Biochemist: A glutamine sits beside a glycine in a loop between helices, at the site we are considering on Pathogenicity locus, a protein from Opitutae. Our sequence may be just one domain of it.

The target reads: MFPAKKKKKVDYEALNSALMRIPRFDVAAARNLIDIGIREIYQLQGRAPEVLFDEAKNKTPGIPQDRIRYFRMAVYYAESDEPEQKRLHPDEWA

The starting antibody Fv reads: VH: EVQLVESGGGLVQPGGSLRLSCAASGFTISSRGMSWVRQAPGKGLEWVATIFKDGANIYYLDSVKGRFTISRDSSKNTLYLQMNSLRAEDTAVYYCAPYSYRGFDYWGQGTLVTVSS VL: DIQMTQSPSSLSASVGDRVTITCKASQNIYSVVAWYQQKPGKAPKTLIYLADKLHTGVPSRFSGSGSGTDFTLTISSLQPEDFATYFCLQSYGWPWTFGQGTKVEIK

In silico complex, binder last:
């Protein structure tokens, strides 16, 4: 699988993180989670997505409001037994 | 429907050991993070231990580290708490519960552990 | 560790009264508070999660409010079946911690 996303300067830590194993995840969302201390998928269990987004906004100004879709999907993935594939798309989490 | 049944409690002397079991039905135990929570008689609730969904990551209350071991057996759909070097302050009803970002949604009925001479 | 200081420790009230129970967190926990009801000899039951969200099947006379460090559980019109002990829980950070509990007695 080839990465499809590029920034002006590539964020290799986020791109190579275990968080990027979440289907259709976003490198910027992974960076947000890493910056608030979440580096592994298991650490999302028991974390409220709206609170993760608030923590991310406190850490990094200018995060788009729709970034929360990725946080919601990520927690669903981390807490689900057999996640429904149709729900592993950020647009399902508006 | 989710059901959780704790067992294995009883009377034990200080320094003794017990193994608690929590039989789950209505969900697969390996698909959820699972916790033990205890309540001393007439007292409040205290979180004891959590095993994360991956089965490899585990957190303990500091006062039980090195004495208690949380584990699970997916083939029996059962969570365990091995309690060694028991102390009087470990006397409590022990509950098992799955967790999510909403906290503890479901609780078993509990099993009583009494540590006394 | 995050401390949850719950008050009062007990109260007596009449059927129909408005009852308010508070929890204060030792640090910002955003809205990550749940409230539990426990009757004697029974396991706790969830009333409220994420500070103000009503759990499935919980009567609407129960409500929660607060954010940051100060949280409140309210029973708008106390009923005889509400005799119980109530606990708050923070699940923002490990270890997860409970308030000490509030025993509600019906006069």
């Amino acid at each position: 699988m080839f990465p499809a996303k590029k920034k002006k300067k590539v964020d290799y830590e986020a791109l190579n993180s275990a968080l990027m194993r979440i289907p259709r995840f976003d490198v910027a969302a992974a960076r947000n989670l890493i910056d608030i201390g979440i580096r592994e998928i298991y650490q999302l269990q028991g974390r409220a997505p709206e609170v993760l987004f608030d923590e991310a906004k406190n850490k990094t100004p200018g995060i788009p409001q729709d970034r929360i879709r990725y946080f919601r999907m990520a927690v669903y993935y981390a807490e689900s037994d057999e996640p429904e594939q149709k729900r592993l798309h950020p647009d399902e989490w508006a | 429907e989710v059901q959780l049944v704790e067992s294995g409690g009883g009377l034990v002397q200080p320094g003794g050991s017990l193994r608690l079991s929590c039989a789950a039905s209505g969900f697969t135990i390996s698909s959820r993070g699972m916790s033990w929570v205890r309540q001393a008689p007439g007292k409040g609730l205290e979180w004891v231990a959590t095993i994360f969904k991956d089965g490899a990551n585990i957190y303990y209350l500091d006062s039980v580290k090195g004495r208690f071991t949380i584990s699970r057996d997916s083939s029996k759909n059962t969570l365990y708490l091995q309690m060694n070097s028991l102390r009087a302050e470990d006397t409590a009803v022990y509950y098992c519960a799955p967790y999510s970002y909403r906290g503890f949604d479901y609780w078993g009925q509990g099993t009583l552990v009494t540590v006394s001479s | 560790d995050i401390q949850m200081t719950q008050s009062p420790s007990s109260l007596s009230a009449s059927v129909g009264d408005r009852v308010t129970i508070t929890c204060k967190a030792s640090q910002n926990i955003y809205s990550v508070v749940a409230w539990y009801q426990q009757k004697p000899g029974k396991a706790p039951k969830t009333l409220i999660y994420l500070a103000d969200k009503l759990h499935t099947g919980v009567p609407s006379r129960f409500s929660g409010s607060g954010s940051g460090t100060d949280f409140t559980l309210t029973i708008s019109s106390l009923q005889p079946e509400d005799f119980a002990t109530y606990f708050c829980l923070q699940s923002y950070g490990w270890p997860w911690t409970f308030g000490q509990g509030t025993k509600v007695e019906i006069k």

Structural biologist: That glutamine is Q45. Every structure and outcome here is computed, not measured. H: and L: mark the binder's heavy and light chains, and unprefixed residues belong to the target. Numbering is sequential along each chain, not by an antibody scheme.

Biochemist: The first step is H:N57→D + H:S100→R. What do the old residues touch?

Structural biologist: H:N57 in CDR-H2 rests against Y42, and H:S100 in CDR-H3 grazes G46 and E79. Predicted binding is far weaker. The model cannot place this variant reliably, so contacts explain nothing. We keep the starting design.

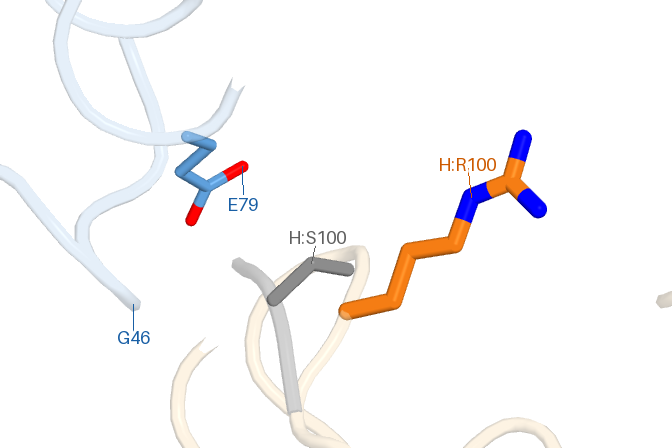
H:S100→R near G46 and E79, laid onto the earlier pose, with the old side chain gray, the new one orange and target residues blue. Each close-up shows one of several predicted models, with close polar atoms joined by dashes; a bond that most other predictions lack is treated as absent in the text.

Biochemist: What about H:S31→L in CDR-H1?

Structural biologist: The serine lies against D81. The substitution is predicted to be harmless, with no real gain, and is not kept. Leucine also touches D81, but presumably offers a carboxylate little. Elsewhere, H:Y99 loses its hydrogen bond to Q45.

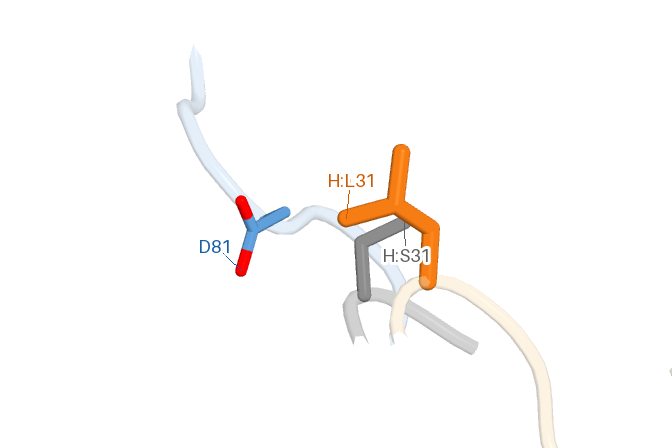
H:S31→L beside D81.

Biochemist: And H:G33→A + L:S31→N?

Structural biologist: H:G33 in CDR-H1 just reaches Q45, and L:S31 in CDR-L1 brushes V51. This variant is much less likely to bind, by the model, and has no dependable pose. Even a methyl group might crowd Q45, but the light-chain substitution could be responsible too.

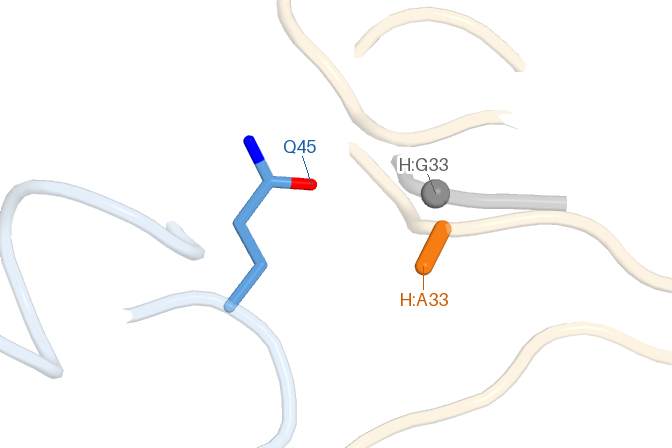
H:G33→A near Q45, laid onto the earlier pose.

Biochemist: How does H:N57→R + H:Y99→T fare?

Structural biologist: H:N57 contacts Y42, while H:Y99 in CDR-H3 covers Q45 and G46 and hydrogen-bonds to Q45. Predicted binding is about the same, so the starting design stays. Arginine bonds to the Q45 backbone, but threonine makes no lasting contact and H:K53 loses its backbone bond to Q45. Gains and losses may cancel.

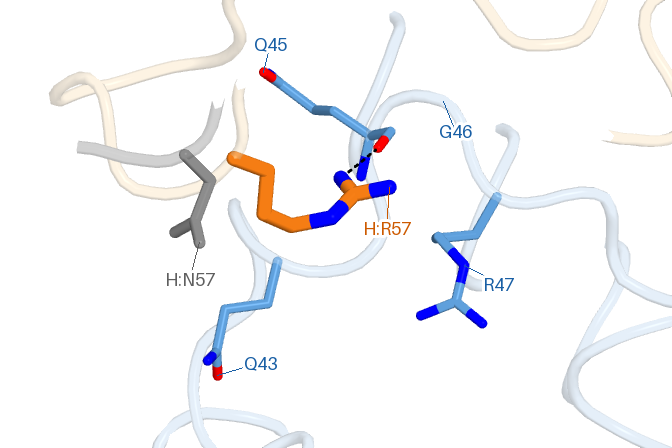
H:N57→R near Q43, Q45, G46 and R47, with the old binder laid onto the new pose.

Biochemist: Suppose we take H:Y99→I alone.

Structural biologist: That again replaces the ring over Q45 and G46, with its hydrogen bond. It is predicted to be helpful, and becomes the running best. Isoleucine leans on Q45, the H:G33 backbone now bonds to Q45, and H:Y59 meets Y42 with both packing and a hydrogen bond. A more compact hydrophobic side chain may let the neighboring loops settle closer.

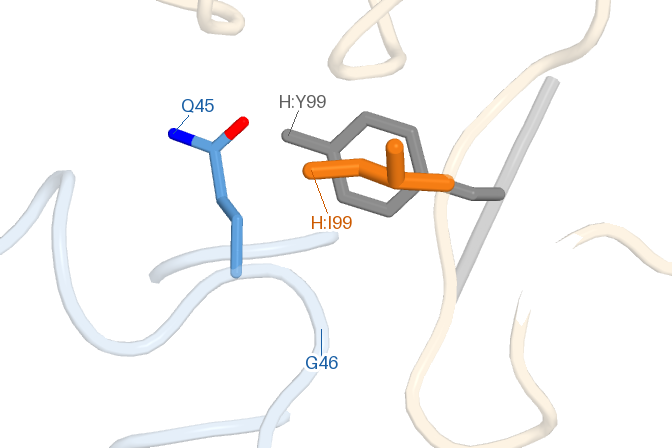
H:Y99→I beside Q45 and G46.

Biochemist: Next is H:F52→V, in CDR-H2.

Structural biologist: The phenylalanine spans Y42 and Q45. With valine, the design is predicted to bind far worse. It touches Y42 but no longer Q45, H:Y59 comes away from Y42, and L:Y92 loses its bond to E55. Valine is probably too small to stand in for the ring.

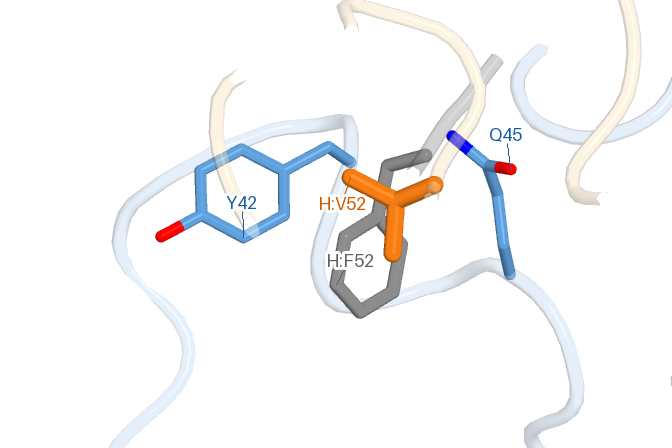
H:F52→V beside Y42 and Q45.

Biochemist: What does H:F52→L do?

Structural biologist: It replaces the same contacts with Y42 and Q45. Predicted binding is weaker, though the drop is smaller than with valine. Leucine also keeps only Y42. H:T28 gains bonds to D81, but H:K53 loses its bonds to the Y77 and S80 backbones, and H:Y59 its bond to Y42. Extra bulk seems only a partial remedy.

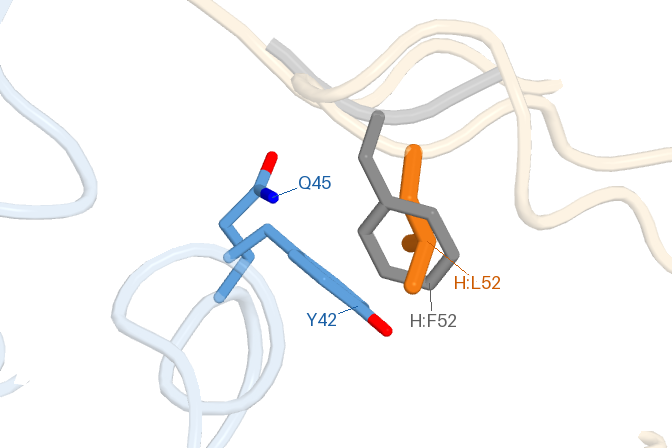
H:F52→L beside Y42 and Q45.

Biochemist: And H:F52→M + L:S31→G?

Structural biologist: Besides the ring across Y42 and Q45, this changes the serine that skims V51. The pair is predicted to be very harmful. Methionine touches only Y42, glycine has no stable contact, and H:Y59 leaves Y42. Glycine may share the blame, but every replacement for H:F52 loses Q45, suggesting that a broad, flat ring fits best.

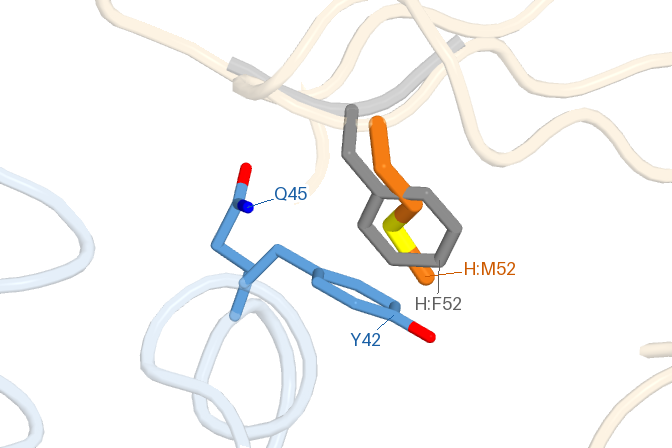
H:F52→M beside Y42 and Q45.

Biochemist: Take H:Y59→F + L:L50→K.

Structural biologist: H:Y59 in CDR-H2 lies against Y42 and hydrogen-bonds to it, and L:L50 in CDR-L2 sits on A48. The variant is predicted to bind worse. Phenylalanine, lacking the hydroxyl, hardly reaches Y42, while lysine trades A48 for a salt bridge with E50. An exposed ion pair may not repay those losses, whose separate costs are unknown.

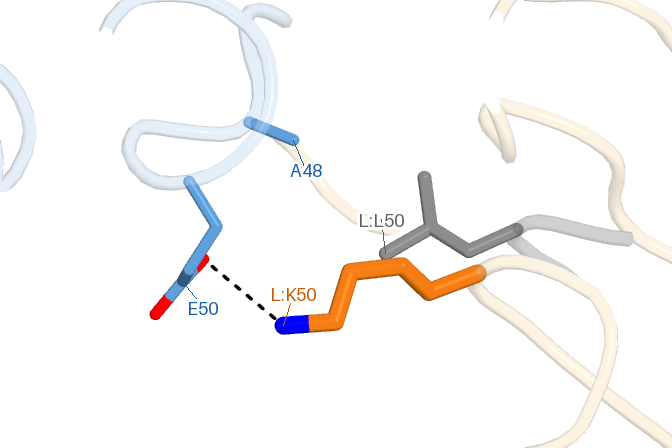
L:L50→K near A48 and E50.

Biochemist: What happens with H:S31→N + L:Y30→R?

Structural biologist: H:S31 touches D81. L:Y30 in CDR-L1 lies along V51, D54 and E55 and bonds to N58. Predicted binding is stronger, and both substitutions enter the running best. Asparagine hydrogen-bonds to the backbone and side chain of D81, and H:T28 and H:R32 gain bonds to D81 and the E79 backbone, respectively. Arginine keeps only V51, though its charge may suit that acidic helix. The polar network is a plausible cause, but neither substitution is tested alone.

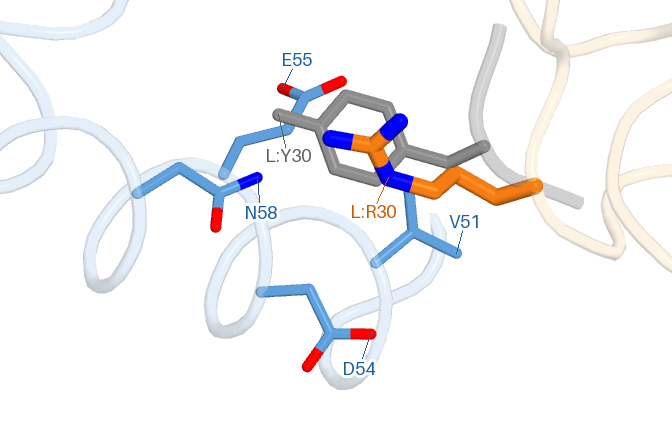
L:Y30→R near V51, D54, E55 and N58.

Biochemist: Now H:N31→R + H:Y101→V.

Structural biologist: H:N31 holds D81. H:Y101 in CDR-H3 stretches over R47, A48 and P49, with its backbone bonded to E79. By the model, this design is far less likely to bind. Arginine forms salt bridges with D81 and E82, but H:T28 and H:R32 lose their bonds there. Valine keeps the E79 bond and loses P49. Either the disturbed network or the missing ring could outweigh the added charge pairing.

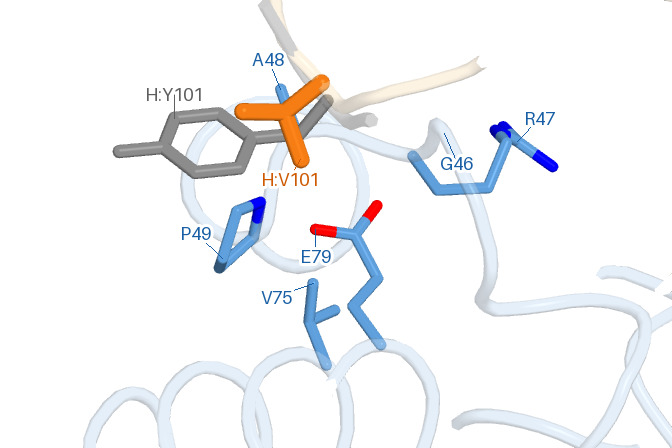
H:Y101→V amid G46, R47, A48, P49, V75 and E79.

Biochemist: How about H:F27→D + H:G33→W, both in CDR-H1?

Structural biologist: H:F27 only brushes D81, and the H:G33 backbone bonds to Q45. The predicted effect is severely harmful. Tryptophan touches Q45 and bonds to its backbone, but the pose shifts, and H:T28 and H:N31 lose their bonds to D81. Aspartate makes no persistent contact. As with alanine, there may be little room at H:33, although losing H:F27 could also unsettle the loop.

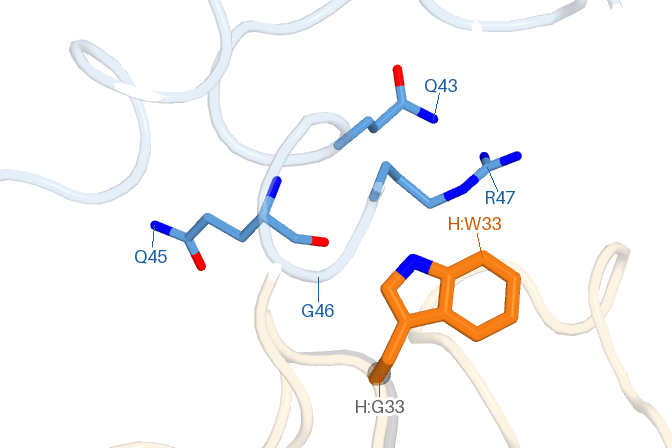
H:G33→W near Q43, Q45, G46 and R47, with the old binder laid onto the new pose.

Biochemist: And H:F27→Y + H:I99→T?

Structural biologist: H:F27 is at the edge of D81, and H:I99 presses on Q45. Predicted binding is much weaker. Neither new residue holds a contact, the binder shifts, and the bonds to D81 are rearranged, with several lost. Threonine may be too small and polar to support Q45. Yet it was tolerated alongside H:N57→R, so context or H:F27→Y may matter.

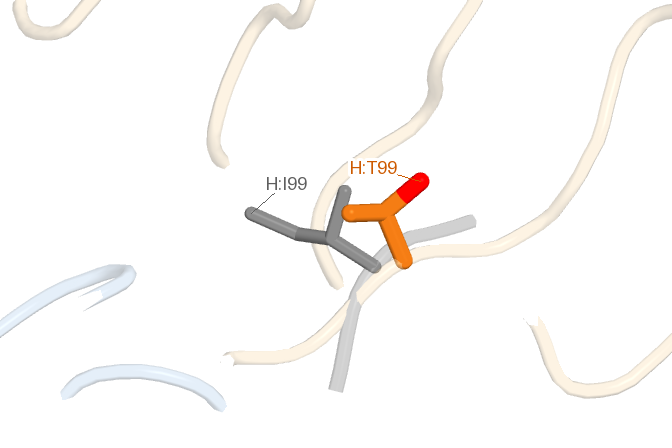
H:I99→T, with the old binder laid onto the new pose and no target residue near enough to draw.

Biochemist: What of H:S100→R + L:Y92→P?

Structural biologist: H:S100 lightly touches G46 and E79. L:Y92 in CDR-L3 rests on V51 and E55 and bonds to E55. The design is predicted to bind much worse. It adopts a different pose, with arginine pairing with E84 and proline scarcely touching A48. Proline removes the ring and hydroxyl that met the helix, and arginine may not fit the original pose. Both variants carrying H:S100→R fare poorly, but neither isolates it.

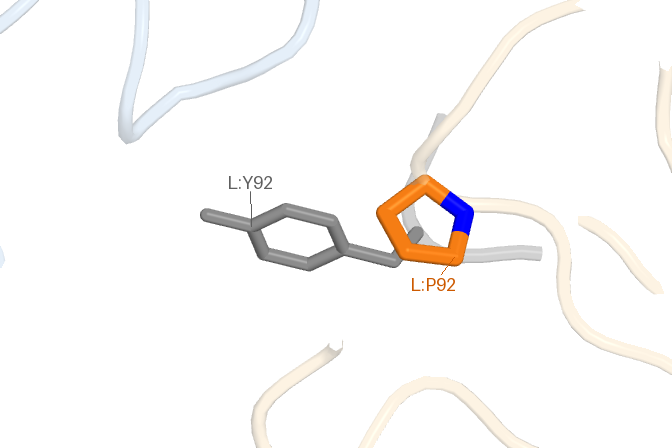
L:Y92→P, with the old binder laid onto the new pose and no target residue near enough to draw.

Biochemist: Then H:G103→P, in CDR-H3.

Structural biologist: This glycine has no regular contact with the target. The variant is more likely to bind, by the model, and becomes the running best. Proline makes no contact either, though H:Y101 now also lies against G46. Proline restricts the backbone and may hold the loop in a useful shape, but the contacts alone cannot establish that.

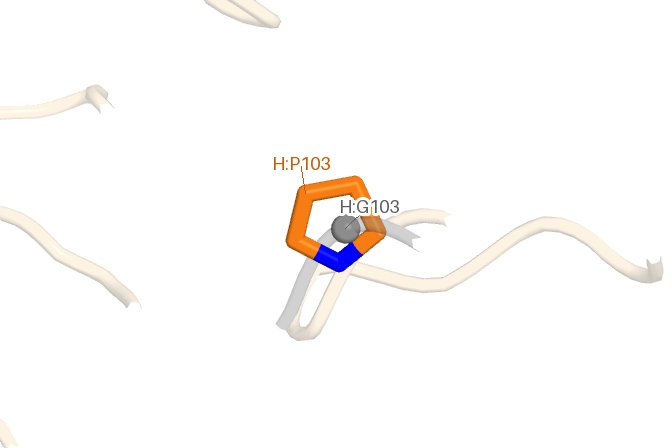
H:G103→P, with no target residue near enough to draw.

Biochemist: What about H:K53→G, in CDR-H2?

Structural biologist: The lysine bonds to Q45 through its backbone, and to the Y77 and S80 backbones through its side chain. Removing that side chain is predicted to be very harmful. Glycine keeps only the Q45 bond. H:D54 and H:N57 gain contacts with Y42, but H:Y59, H:R32 and H:Y101 lose some packing. The lysine's amine probably anchors the binder on the carbonyls at the end of the helix.

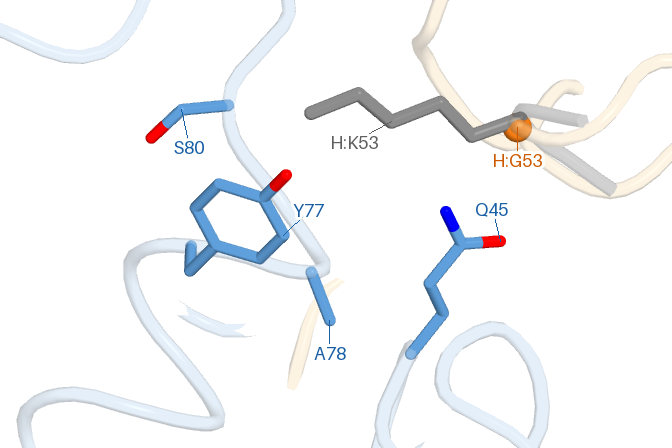
H:K53→G near Q45, Y77, A78 and S80.

Biochemist: Which design comes out best overall?

Structural biologist: The one carrying H:S31→N + H:Y99→I + H:G103→P + L:Y30→R. Its predicted binding is far stronger than the starting design's, and its interface is modelled with confidence. In it, L:R30 also forms a salt bridge with E55.

Its sequence is: VH: EVQLVESGGGLVQPGGSLRLSCAASGFTISNRGMSWVRQAPGKGLEWVATIFKDGANIYYLDSVKGRFTISRDSSKNTLYLQMNSLRAEDTAVYYCAPISYRPFDYWGQGTLVTVSS VL: DIQMTQSPSSLSASVGDRVTITCKASQNIRSVVAWYQQKPGKAPKTLIYLADKLHTGVPSRFSGSGSGTDFTLTISSLQPEDFATYFCLQSYGWPWTFGQGTKVEIK

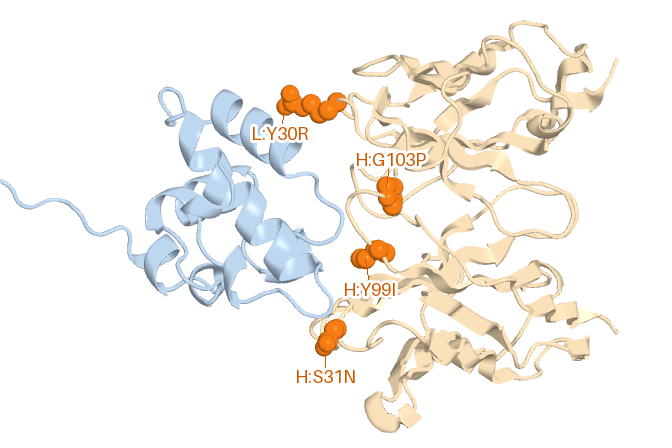
The final complex, with the target pale blue, the binder pale orange and side chains that differ from the start as orange spheres.

Biochemist: So what does this target want from a binder?

Structural biologist: The predictions favor enclosing Q45 and Y42, with an aromatic ring at H:52, a compact hydrophobic side chain at H:99 and backbone bonds from H:G33 and H:K53. They favor lysine at H:53 for reaching the Y77 and S80 backbones, and proline at H:103, perhaps for loop shape.

With less certainty, because the substitutions came in pairs, they favor asparagine at H:31 for D81, tyrosine at H:59 for Y42, tyrosine at H:101 over G46 to P49, and leucine at L:50 on A48. Arginine at L:30 and tyrosine at L:92 appear to suit V51 and E55.

They argue against shrinking H:F52 or H:K53 and, more tentatively, against enlarging H:G33 or H:S100 or replacing H:F27. Although the site is acidic, a new salt bridge does not improve predicted binding in the variants that give up packing and hydrogen bonds along the way.